The starting design is a 93-residue minibinder that lays its first two helices across a beta sheet of bacterial holo-[acyl-carrier-protein] synthase, with its N-terminal loop running along one of the strands. The structures are all models, and every effect on binding is a prediction drawn from them.

Target sequence: MILGIGSDIVHVPRIARAMEKPRFLARVYTPGERAYAQGRRAGAAASFAARFAGKEAVLKAFGTGLRDGTLRDIEILPDALGAPQVTLAGRFAERAAKLGVAKIWMTLSHEREYATAYCVLEGQR

Starting binder sequence: SNANPNISKEALAAMIAAAIGMLKVLLEKQKKDPDDPEIQRYIAAHLKALSQLLSLKNVSEESRKEGLAMMEKVVKANDDPEMRRIYEKVKAQ

A model of the two together, with the target as the first chain:
């Protein structure tokens, strides 16, 4: 059963400018996300922008904003097949458990200077 | 790929419906402000996302029909070669 849906769109140059501040990357992204996206070299800004949109899509799917959590509590990395996998920590892990979230589905896309994300929260049955 | 091929049919249908809904909203905004190039760029970005979802093998016949119908509306409303290329690629599948 579908428990929530969210989407977001991010202007890649906005993220490229924010990346010039080291504190931005450390505040928003997990160490794993930083290592992965920076490994994209020329594609780093698009990768960070897609993950920023992904985190916002997760927030919208829950419908509560950040509250007491941080964007680092939402980690988006490729699984073994390269598909985006969402891992929740802290307040978001607690919320997911209370709502009965069994799966978090995410699609990331990049077109021209924009990155998009779609997120679906799926429960048991 | 930037989508999970193991997504459930129910979750995929919901995600496709959300992308269609977003494009509907953007097309209405475009009618009200046809000179705003940012709306067209948003449409292109969400069209690309919809195309990726429709390319997954577990897409239902209903979701594919509705998704292609929305892509066609987008292409007819926008004279954009890349949007047409994306639509034709999905349609040919």
């Amino acid at each position: 059963m579908i428990l929530g849906i969210g989407s977001d769109i991010v202007h890649v140059p906005r993220i490229a400018r924010a990346m010039e501040k080291p504190r931005f990357l450390a505040r928003v992204y997990t160490p794993g996300e930083r290592a992965y996206a920076q490994g994209r070299r020329a594609g780093a800004a698009a990768s960070f922008a897609a993950r920023f949109a992904g985190k916002e899509a997760v927030l919208k799917a829950f419908g509560t904003g950040l509250r007491d959590g941080t964007l680092r509590d939402i980690e988006i990395l490729p699984d073994a097949l390269g598909a985006p996998q969402v891992t929740l920590a802290g307040r978001f892990a607690e919320r997911a458990a209370k709502l009965g979230v069994a799966k978090i589905w995410m699609t990331l896309s990049h077109e021209r200077e924009y990155a998009t994300a779609y997120c679906v929260l799926e429960g048991q049955r | 790929s930037n989508a999970n091929p193991n997504i459930s049919k129910e979750a995929l249908a919901a995600m496709i419906a959300a992308a269609i809904g977003m494009l509907k909203v953007l097309l209405e905004k475009q009618k009200k402000d046809p000179d705003d190039p940012e709306i067209q760029r948003y449409i292109a970005a969400h069209l690309k996302a919809l195309s990726q979802l429709l390319s997954l093998k577990n897409v239902s016949e209903e979701s594919r029909k509705e998704g292609l119908a929305m892509m066609e509306k987008v292409v007819k409303a926008n004279d954009d070669p890349e949007m047409r290329r994306i639509y034709e690629k999905v349609k040919a599948q």

The binder's N2 makes a backbone hydrogen bond with target L108. In helix 1, A11, M15, A18 and A19 cover a hydrophobic patch formed by target W105, Y118 and V120. Helix 2 is more polar, with H46 hydrogen-bonded to target Y118, Q52 to target S109, and K48 paired with target E111. The starting design serves as the first working design. Below, residues belong to the binder unless marked as the target's.

## Design 1: S1M+E10D+A45S+K48R

S1 grazes target G82, E10 rests on target I2 near the like-charged E122, A45 lightly contacts target I9, Y114 and T116, and K48 forms its salt bridge. In the models, this variant falls far short of the working design and is set aside. M1 reaches target T107 and R48 keeps the bridge, while D10 loses target I2. S45 brings a hydroxyl with no evident partner, which may be costly, but the causes cannot be separated.

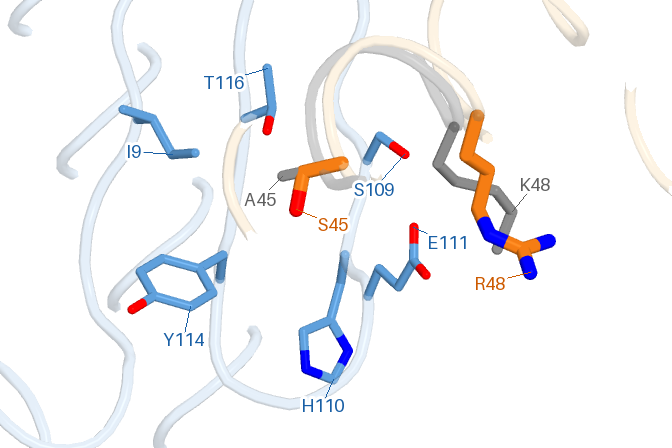
A45S and K48R near target I9, E111 and Y114, with old side chains gray, new ones orange and target residues blue. Throughout, dashed lines are the polar contacts of just the one model drawn; the text counts only contacts that most of the models share.

## Design 2: S8A+A11Y+Q52K+E82L

S8 hydrogen-bonds to target E122, A11 lies against target W105, Q52 bonds to target L108 and S109, and E82 sits near target E111. The set is a large predicted loss for binding. The binder finds no reliable placement, so there are no contacts to interpret. Altering both hydrogen-bonding residues while putting tyrosine against the hydrophobic patch may be too much at once.

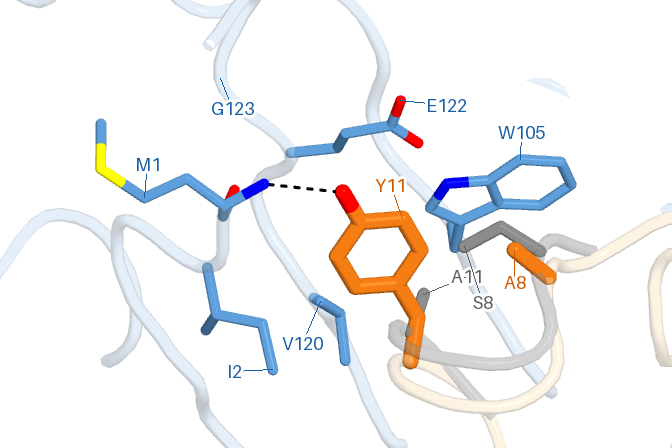
A11Y and S8A beside target W105, V120 and E122.

## Design 3: N2E+A3V

In the N-terminal loop, N2 holds target L108 and A3 touches target T107. Calculations indicate that the pair favors complex formation, and this becomes the working design. E2 keeps the backbone bond, contacts target P84 and forms a salt bridge with target R51. V3 makes only glancing contacts, so the new charge pair is the likelier source of the gain, though it is not tested alone.

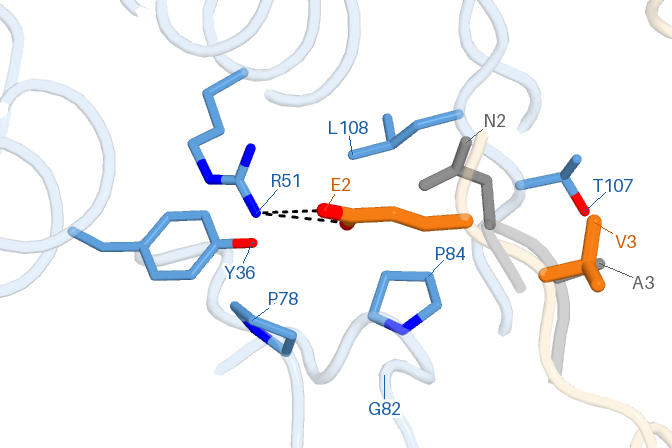
N2E and A3V among target R51, P84, T107 and L108.

## Design 4: N6G+E10L+E38I+K48Y

N6 brushes target W105, E10 lies on target I2, E38 hydrogen-bonds to target Y114, and K48 pairs with target E111. These changes leave predicted binding about the same and are not kept. L10 touches target M1 and I2, and Y48 lies along target S109 to E111. The hydrogen bond from 38 goes, as do the salt bridges from 48 and D80. New surface contact may offset these losses, or the polar links may be worth little.

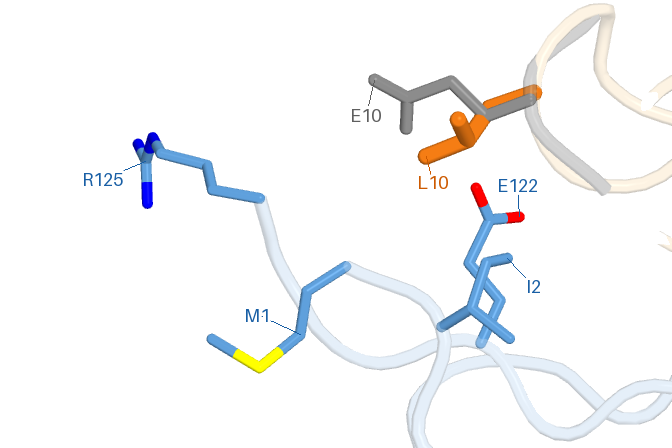
E10L next to target M1, I2 and E122.

## Design 5: N6D+S8P+K48V+E82R

N6 skims target W105 and S8 bonds to target E122, while K48 and E82 both face target E111. Once modeled, the variant greatly underperforms the working design. R82 replaces a like-charge approach with a salt bridge, but V48 gives up its own, P8 trades the hydrogen bond for contact with target W105, and A14 leaves target I2. Proline may distort the loop leading into helix 1, although nothing isolates it.

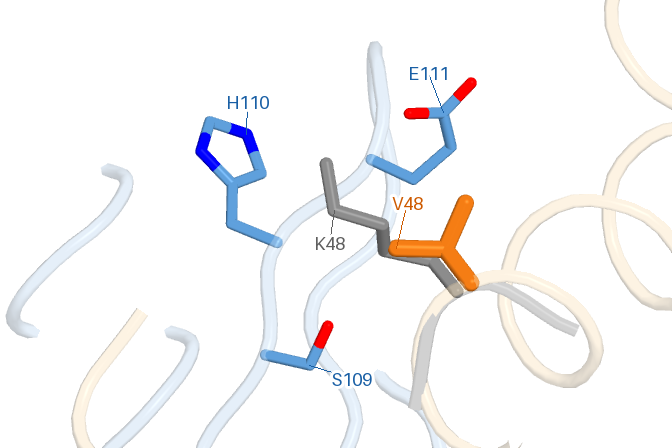
K48V beside target S109, H110 and E111.

## Design 6: A11D+E38I

A11 sits against target W105 and V120, and E38 bonds to target Y114. The pair is computed to be a severe loss for binding, with no dependable bound arrangement. Since E38I is tolerated in design 4, suspicion falls on A11D. It would press a carboxylate into a hydrophobic patch, close to the negative charge of target E122.

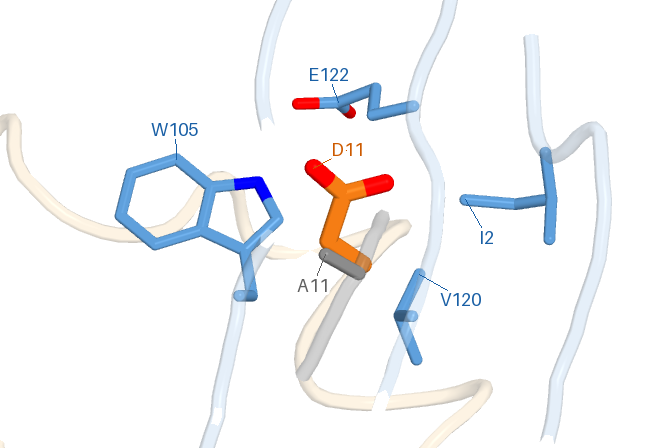
A11D laid onto the earlier design's pose, near target W105, V120 and E122.

## Design 7: E38Q+H46W

In helix 2, E38 bonds to target Y114, and H46 touches target T116 and bonds to target Y118. The calculations indicate that these changes disfavor the complex. Q38 preserves its bond, whereas W46 spreads onto target S7, D8 and I9 and loses the bond to Y118. A14 and A49 also lose contacts, suggesting that the larger ring shifts the helices.

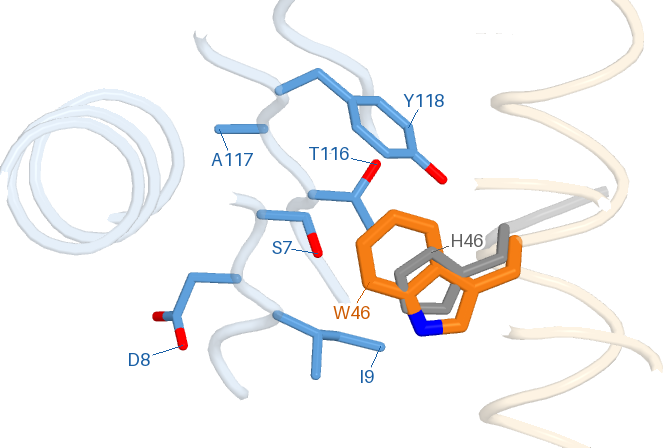
H46W over target S7, I9, T116 and Y118.

## Design 8: M22F+A45S

M22 only just reaches target S7 and Y118, and A45 sits loosely by target I9, Y114 and T116. Together the changes sharply weaken predicted binding. F22 settles on target S7 and Y118, and S45 hydrogen-bonds to target T116, so the contacts do not explain the drop. A45S also appears in design 1, which hints that this site tolerates little beyond a methyl group.

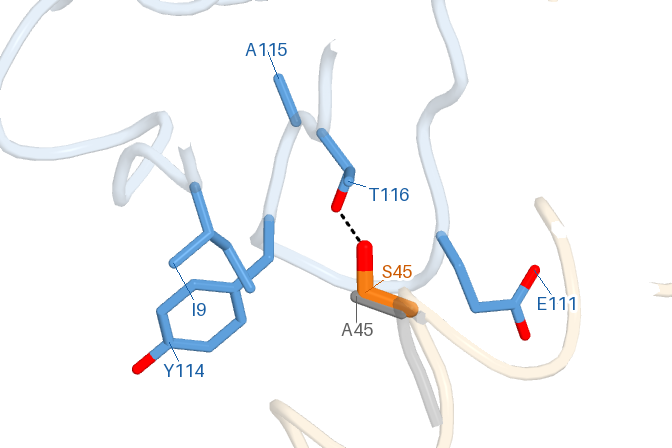
A45S near target I9, Y114 and T116.

## Design 9: L53D+I86N

L53 rests on target T107, and I86, in helix 4, has slight contact with target E111. The modeled variant performs like the working design, which stays in place. D53 draws back from target T107 and N86 has no lasting target contact, while M15 now reaches T107. Neither original hydrophobic side chain seems to contribute much.

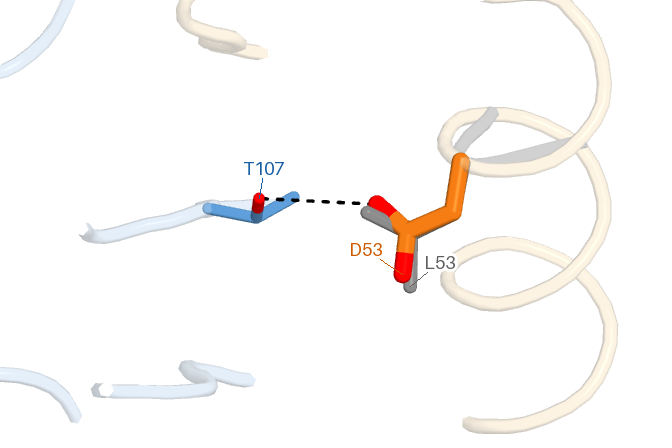
L53D beside target T107.

## Design 10: M22E+R41E+Q52E+L53Q

M22 skims target S7 and Y118, R41 lies on target Y114, Q52 bonds to target S109, and L53 touches target T107. The combination is a predicted gain for binding and becomes the working design. E22 hydrogen-bonds to target S7 and rests on Y118. E41 keeps target Y114 and forms a salt bridge with the loop residue R112. E52 retains its bond, and Q53 makes only light contact. Better polar matching around the hydrophobic patch probably helps, but no single change can take the credit.

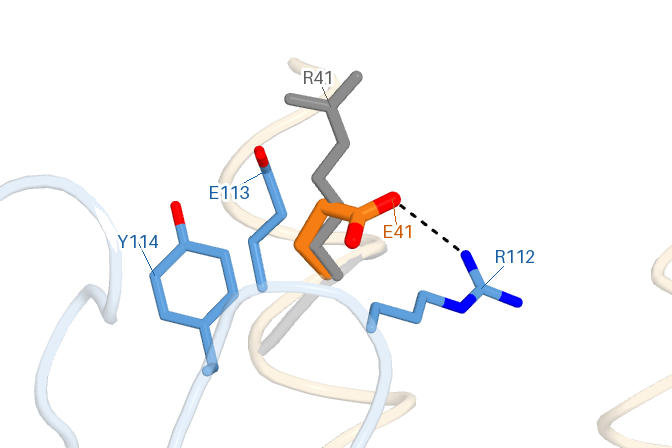
R41E at target R112, E113 and Y114.

## Design 11: S8T+D80S

S8 bonds to target E122, and D80 pairs with target R112. By calculation, the changes are neutral toward complex formation, and they are not adopted. T8 keeps the hydrogen bond and adds contact with the same glutamate, while S80 leaves the interface. The D80 bridge looks dispensable, as it does in design 4.

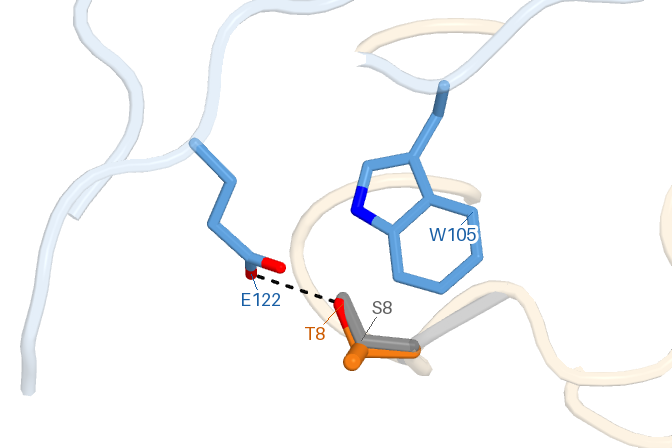
S8T beside target W105 and E122.

## Design 12: A11F+M15F+A18I+A49H

A11 and M15 cover target W105 and V120, while M15, A18 and A49 meet target Y118. Enlarging these residues leaves predicted binding essentially unchanged, so the working design stands. F11 extends to target I2, F15 to target C119 and I18 to target I5, and H49 bonds to target T107 and T116. Meanwhile V3, S8 and E10 lose contacts. The sheet apparently accepts this bulk, but adjustments elsewhere may cancel any benefit.

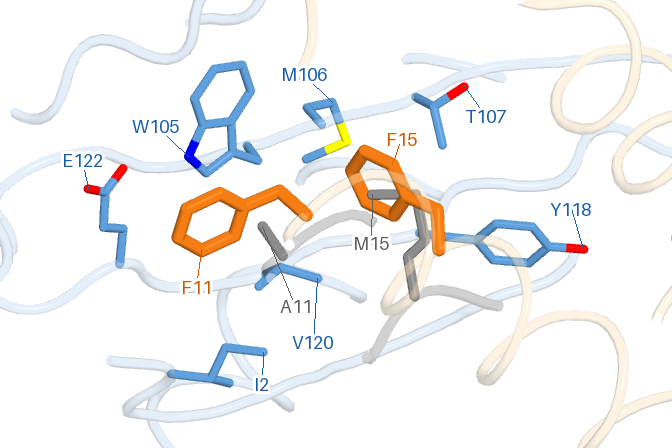
M15F and A11F over target W105, Y118 and V120.

## Design 13: E10V+K48R

E10 touches target M1 and I2 near E122, and K48 lies against target E111. The variant's predicted performance matches the working design's, and it is not carried forward. V10 keeps target I2 and removes the like-charge approach, and R48 forms a salt bridge with target E111. Both look helpful, but electrostatics at these sites seem to count for little.

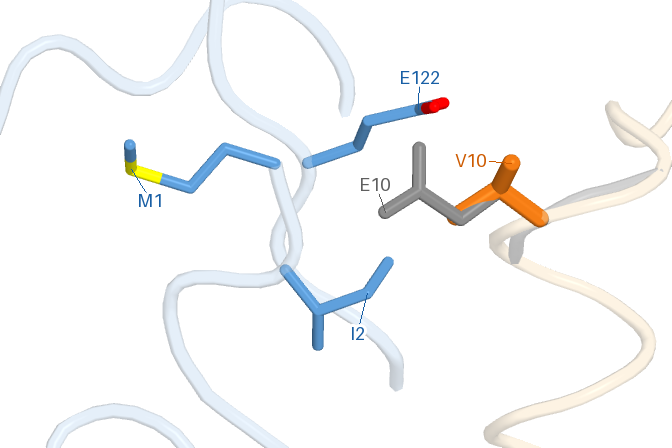
E10V near target M1, I2 and E122.

## Design 14: V3M+E10A+E41G+Q53H

V3 touches target T107, E10 covers target M1 and I2, E41 pairs with target R112, and Q53 grazes target T107 and Y118. The set is binding-neutral in the models and is not kept. M3 stays on target T107 and H53 gains a hydrogen bond to it, while A10 and G41 lose most of their contact. Either H53 compensates, or the E41 bridge is a modest part of the gain in design 10.

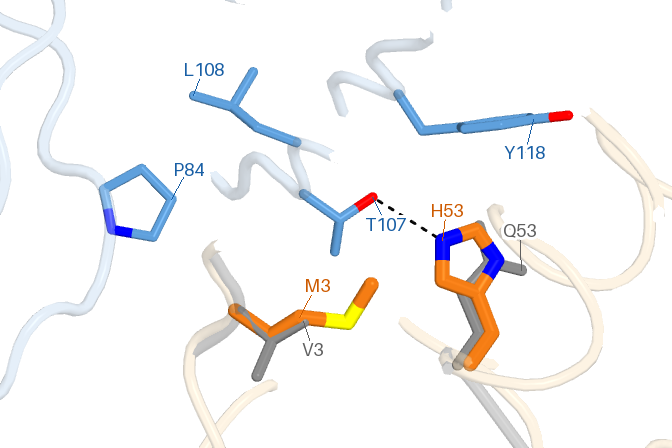
V3M and Q53H around target T107, L108 and Y118.

## Design 15: E2H+I7F+M15L+E52L

E2 holds target R51 and L108, I7 lies on target W105, M15 spans the hydrophobic patch, and E52 bonds to target S109. Calculations indicate that this combination works against complex formation. F7 adds target T107, but H2 loses both the salt bridge and the backbone bond. L15 retains only target Y118 and V120, and L52 has no side-chain bonding group. Several anchors loosen together, which probably explains the decline.

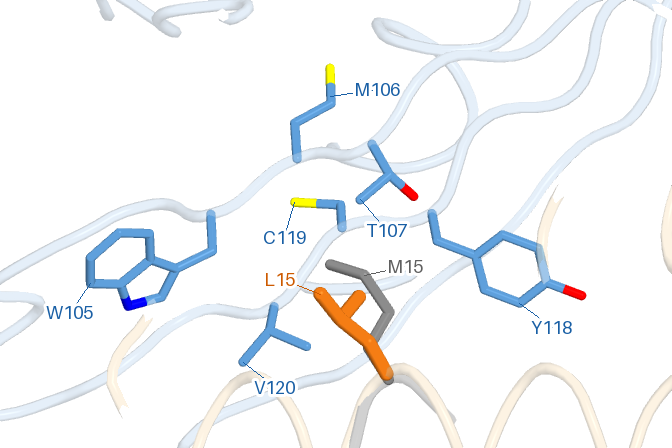
M15L over target W105, Y118 and V120.

## Design 16: S1W+A49Y

S1 brushes target L108, and A49 sits against target Y118. The pair greatly weakens modeled binding. W1 lies on target T107 and S109, and Y49 bonds to target T107, while E22 slips off target Y118. The contacts offer little explanation. Histidine is tolerated at 49 in design 12, but these larger rings may crowd the same stretch of strand.

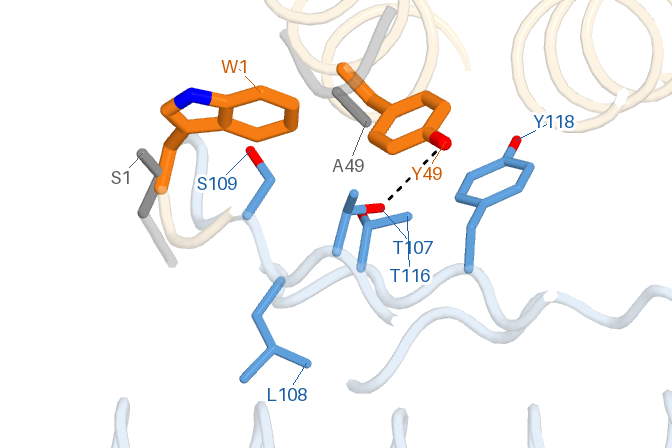
A49Y and S1W around target T107, S109 and Y118.

## Design 17: S1N+S8N+A45L+A49I

S1 is close to target L108, S8 bonds to target E122, A45 faces target I9 and Y114, and A49 touches target Y118. As modeled, the variant does far worse than the working design. N1 bonds to target S109 and H110, N8 keeps its bond, and L45 and I49 make fuller contact with the sheet. However, V3 and M15 lose target T107, and A11 loses target V120. Added bulk under helix 2 may lever the binder out of position.

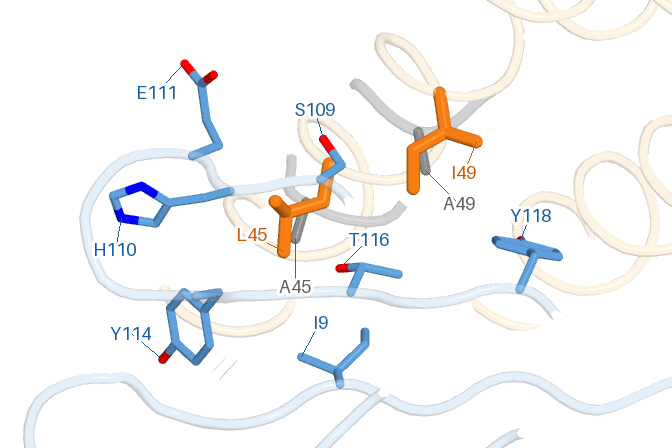
A45L and A49I against target I9, Y114, T116 and Y118.

## Design 18: E2N+M15Y+A19W+Q53L

E2 pairs with target R51, M15 covers the central patch, A19 touches target Y118, and Q53 lies lightly by target T107. The set is a major predicted loss, and the binder's position becomes uncertain. N2 and L53 both occur in the starting design, which docks, so Y15 and W19 are the stronger suspects. Phenylalanine fits at 15 in design 12, pointing to the tyrosine hydroxyl or to tryptophan's bulk at 19.

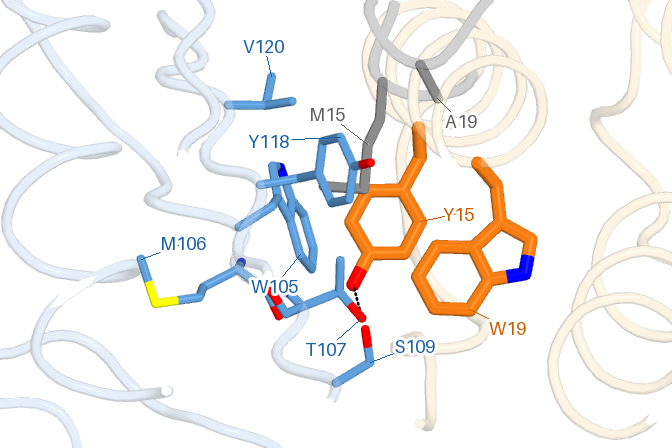
M15Y and A19W near target W105, Y118 and V120.

## Design 19: E2L+V3L+E38D+K48L

E2 bridges to target R51, V3 touches target T107, E38 now only grazes target Y114, and K48 rests on target E111. The calculations indicate that these changes disfavor binding, so they are dropped. L2 keeps the backbone bond with target L108 but loses R51 and P84, and E41 loses its bridge to target R112. The other changed positions keep their partners. This again suggests that the glutamate side chain at 2 matters.

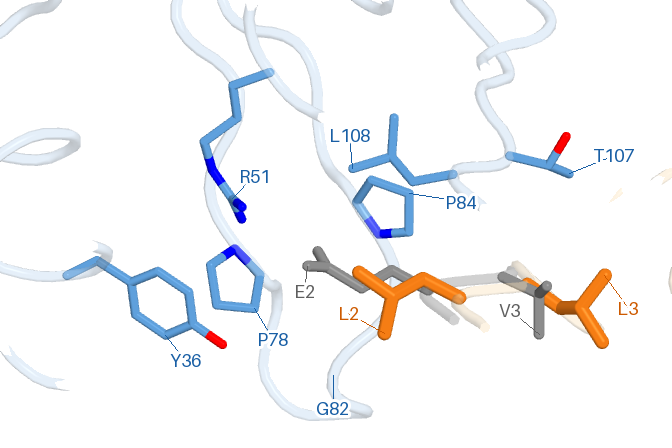
E2L and V3L among target R51, P84, T107 and L108.

## The final design and what the target wants

The best overall is design 10, which carries N2E+A3V+M22E+R41E+Q52E+L53Q. It is predicted to bind far better than the starting design, with a confidently modeled interface.

Final binder sequence: SEVNPNISKEALAAMIAAAIGELKVLLEKQKKDPDDPEIQEYIAAHLKALSEQLSLKNVSEESRKEGLAMMEKVVKANDDPEMRRIYEKVKAQ

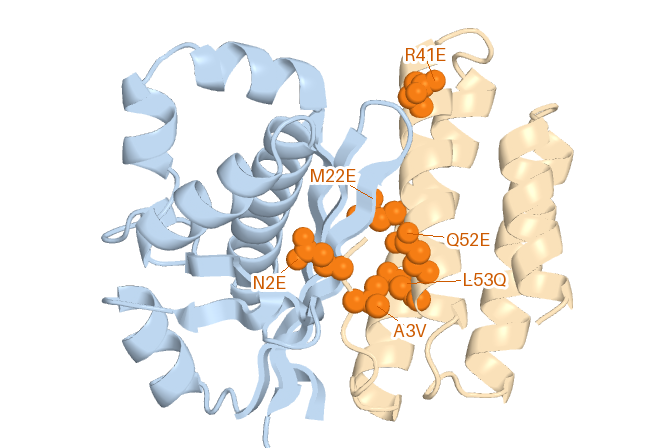
The final complex, with the target pale blue, the binder pale orange and side chains that differ from the start as orange spheres.

The predictions favor a hydrophobic center with well-matched polar groups around it. Target W105, Y118 and V120 suit nonpolar residues at binder positions 11, 15, 18 and 19. Alanines with methionine at 15 suffice, and phenylalanines at 11 and 15 are tolerated without gain. Aspartate at 11 is best avoided, and tyrosine at 11 or 15 and tryptophan at 19 appear only in designs that lose their placement.

At the rim, the models favor glutamate at 2, pairing with target R51 while its backbone bonds to target L108. Every design that replaces it fares worse. They also favor histidine at 46 for target Y118 and, as a group, glutamates at 22, 41 and 52 for target S7, R112 and S109.

Alanine is the safest predicted choice at 45 and 49, and serine at 1. Every design altering 1 or 45 loses heavily, though always alongside other changes. Positions 10, 38, 48, 53 and 80 accept varied side chains in at least some combinations. Filling the interface with larger residues often adds contacts, but in these models it does not by itself improve binding.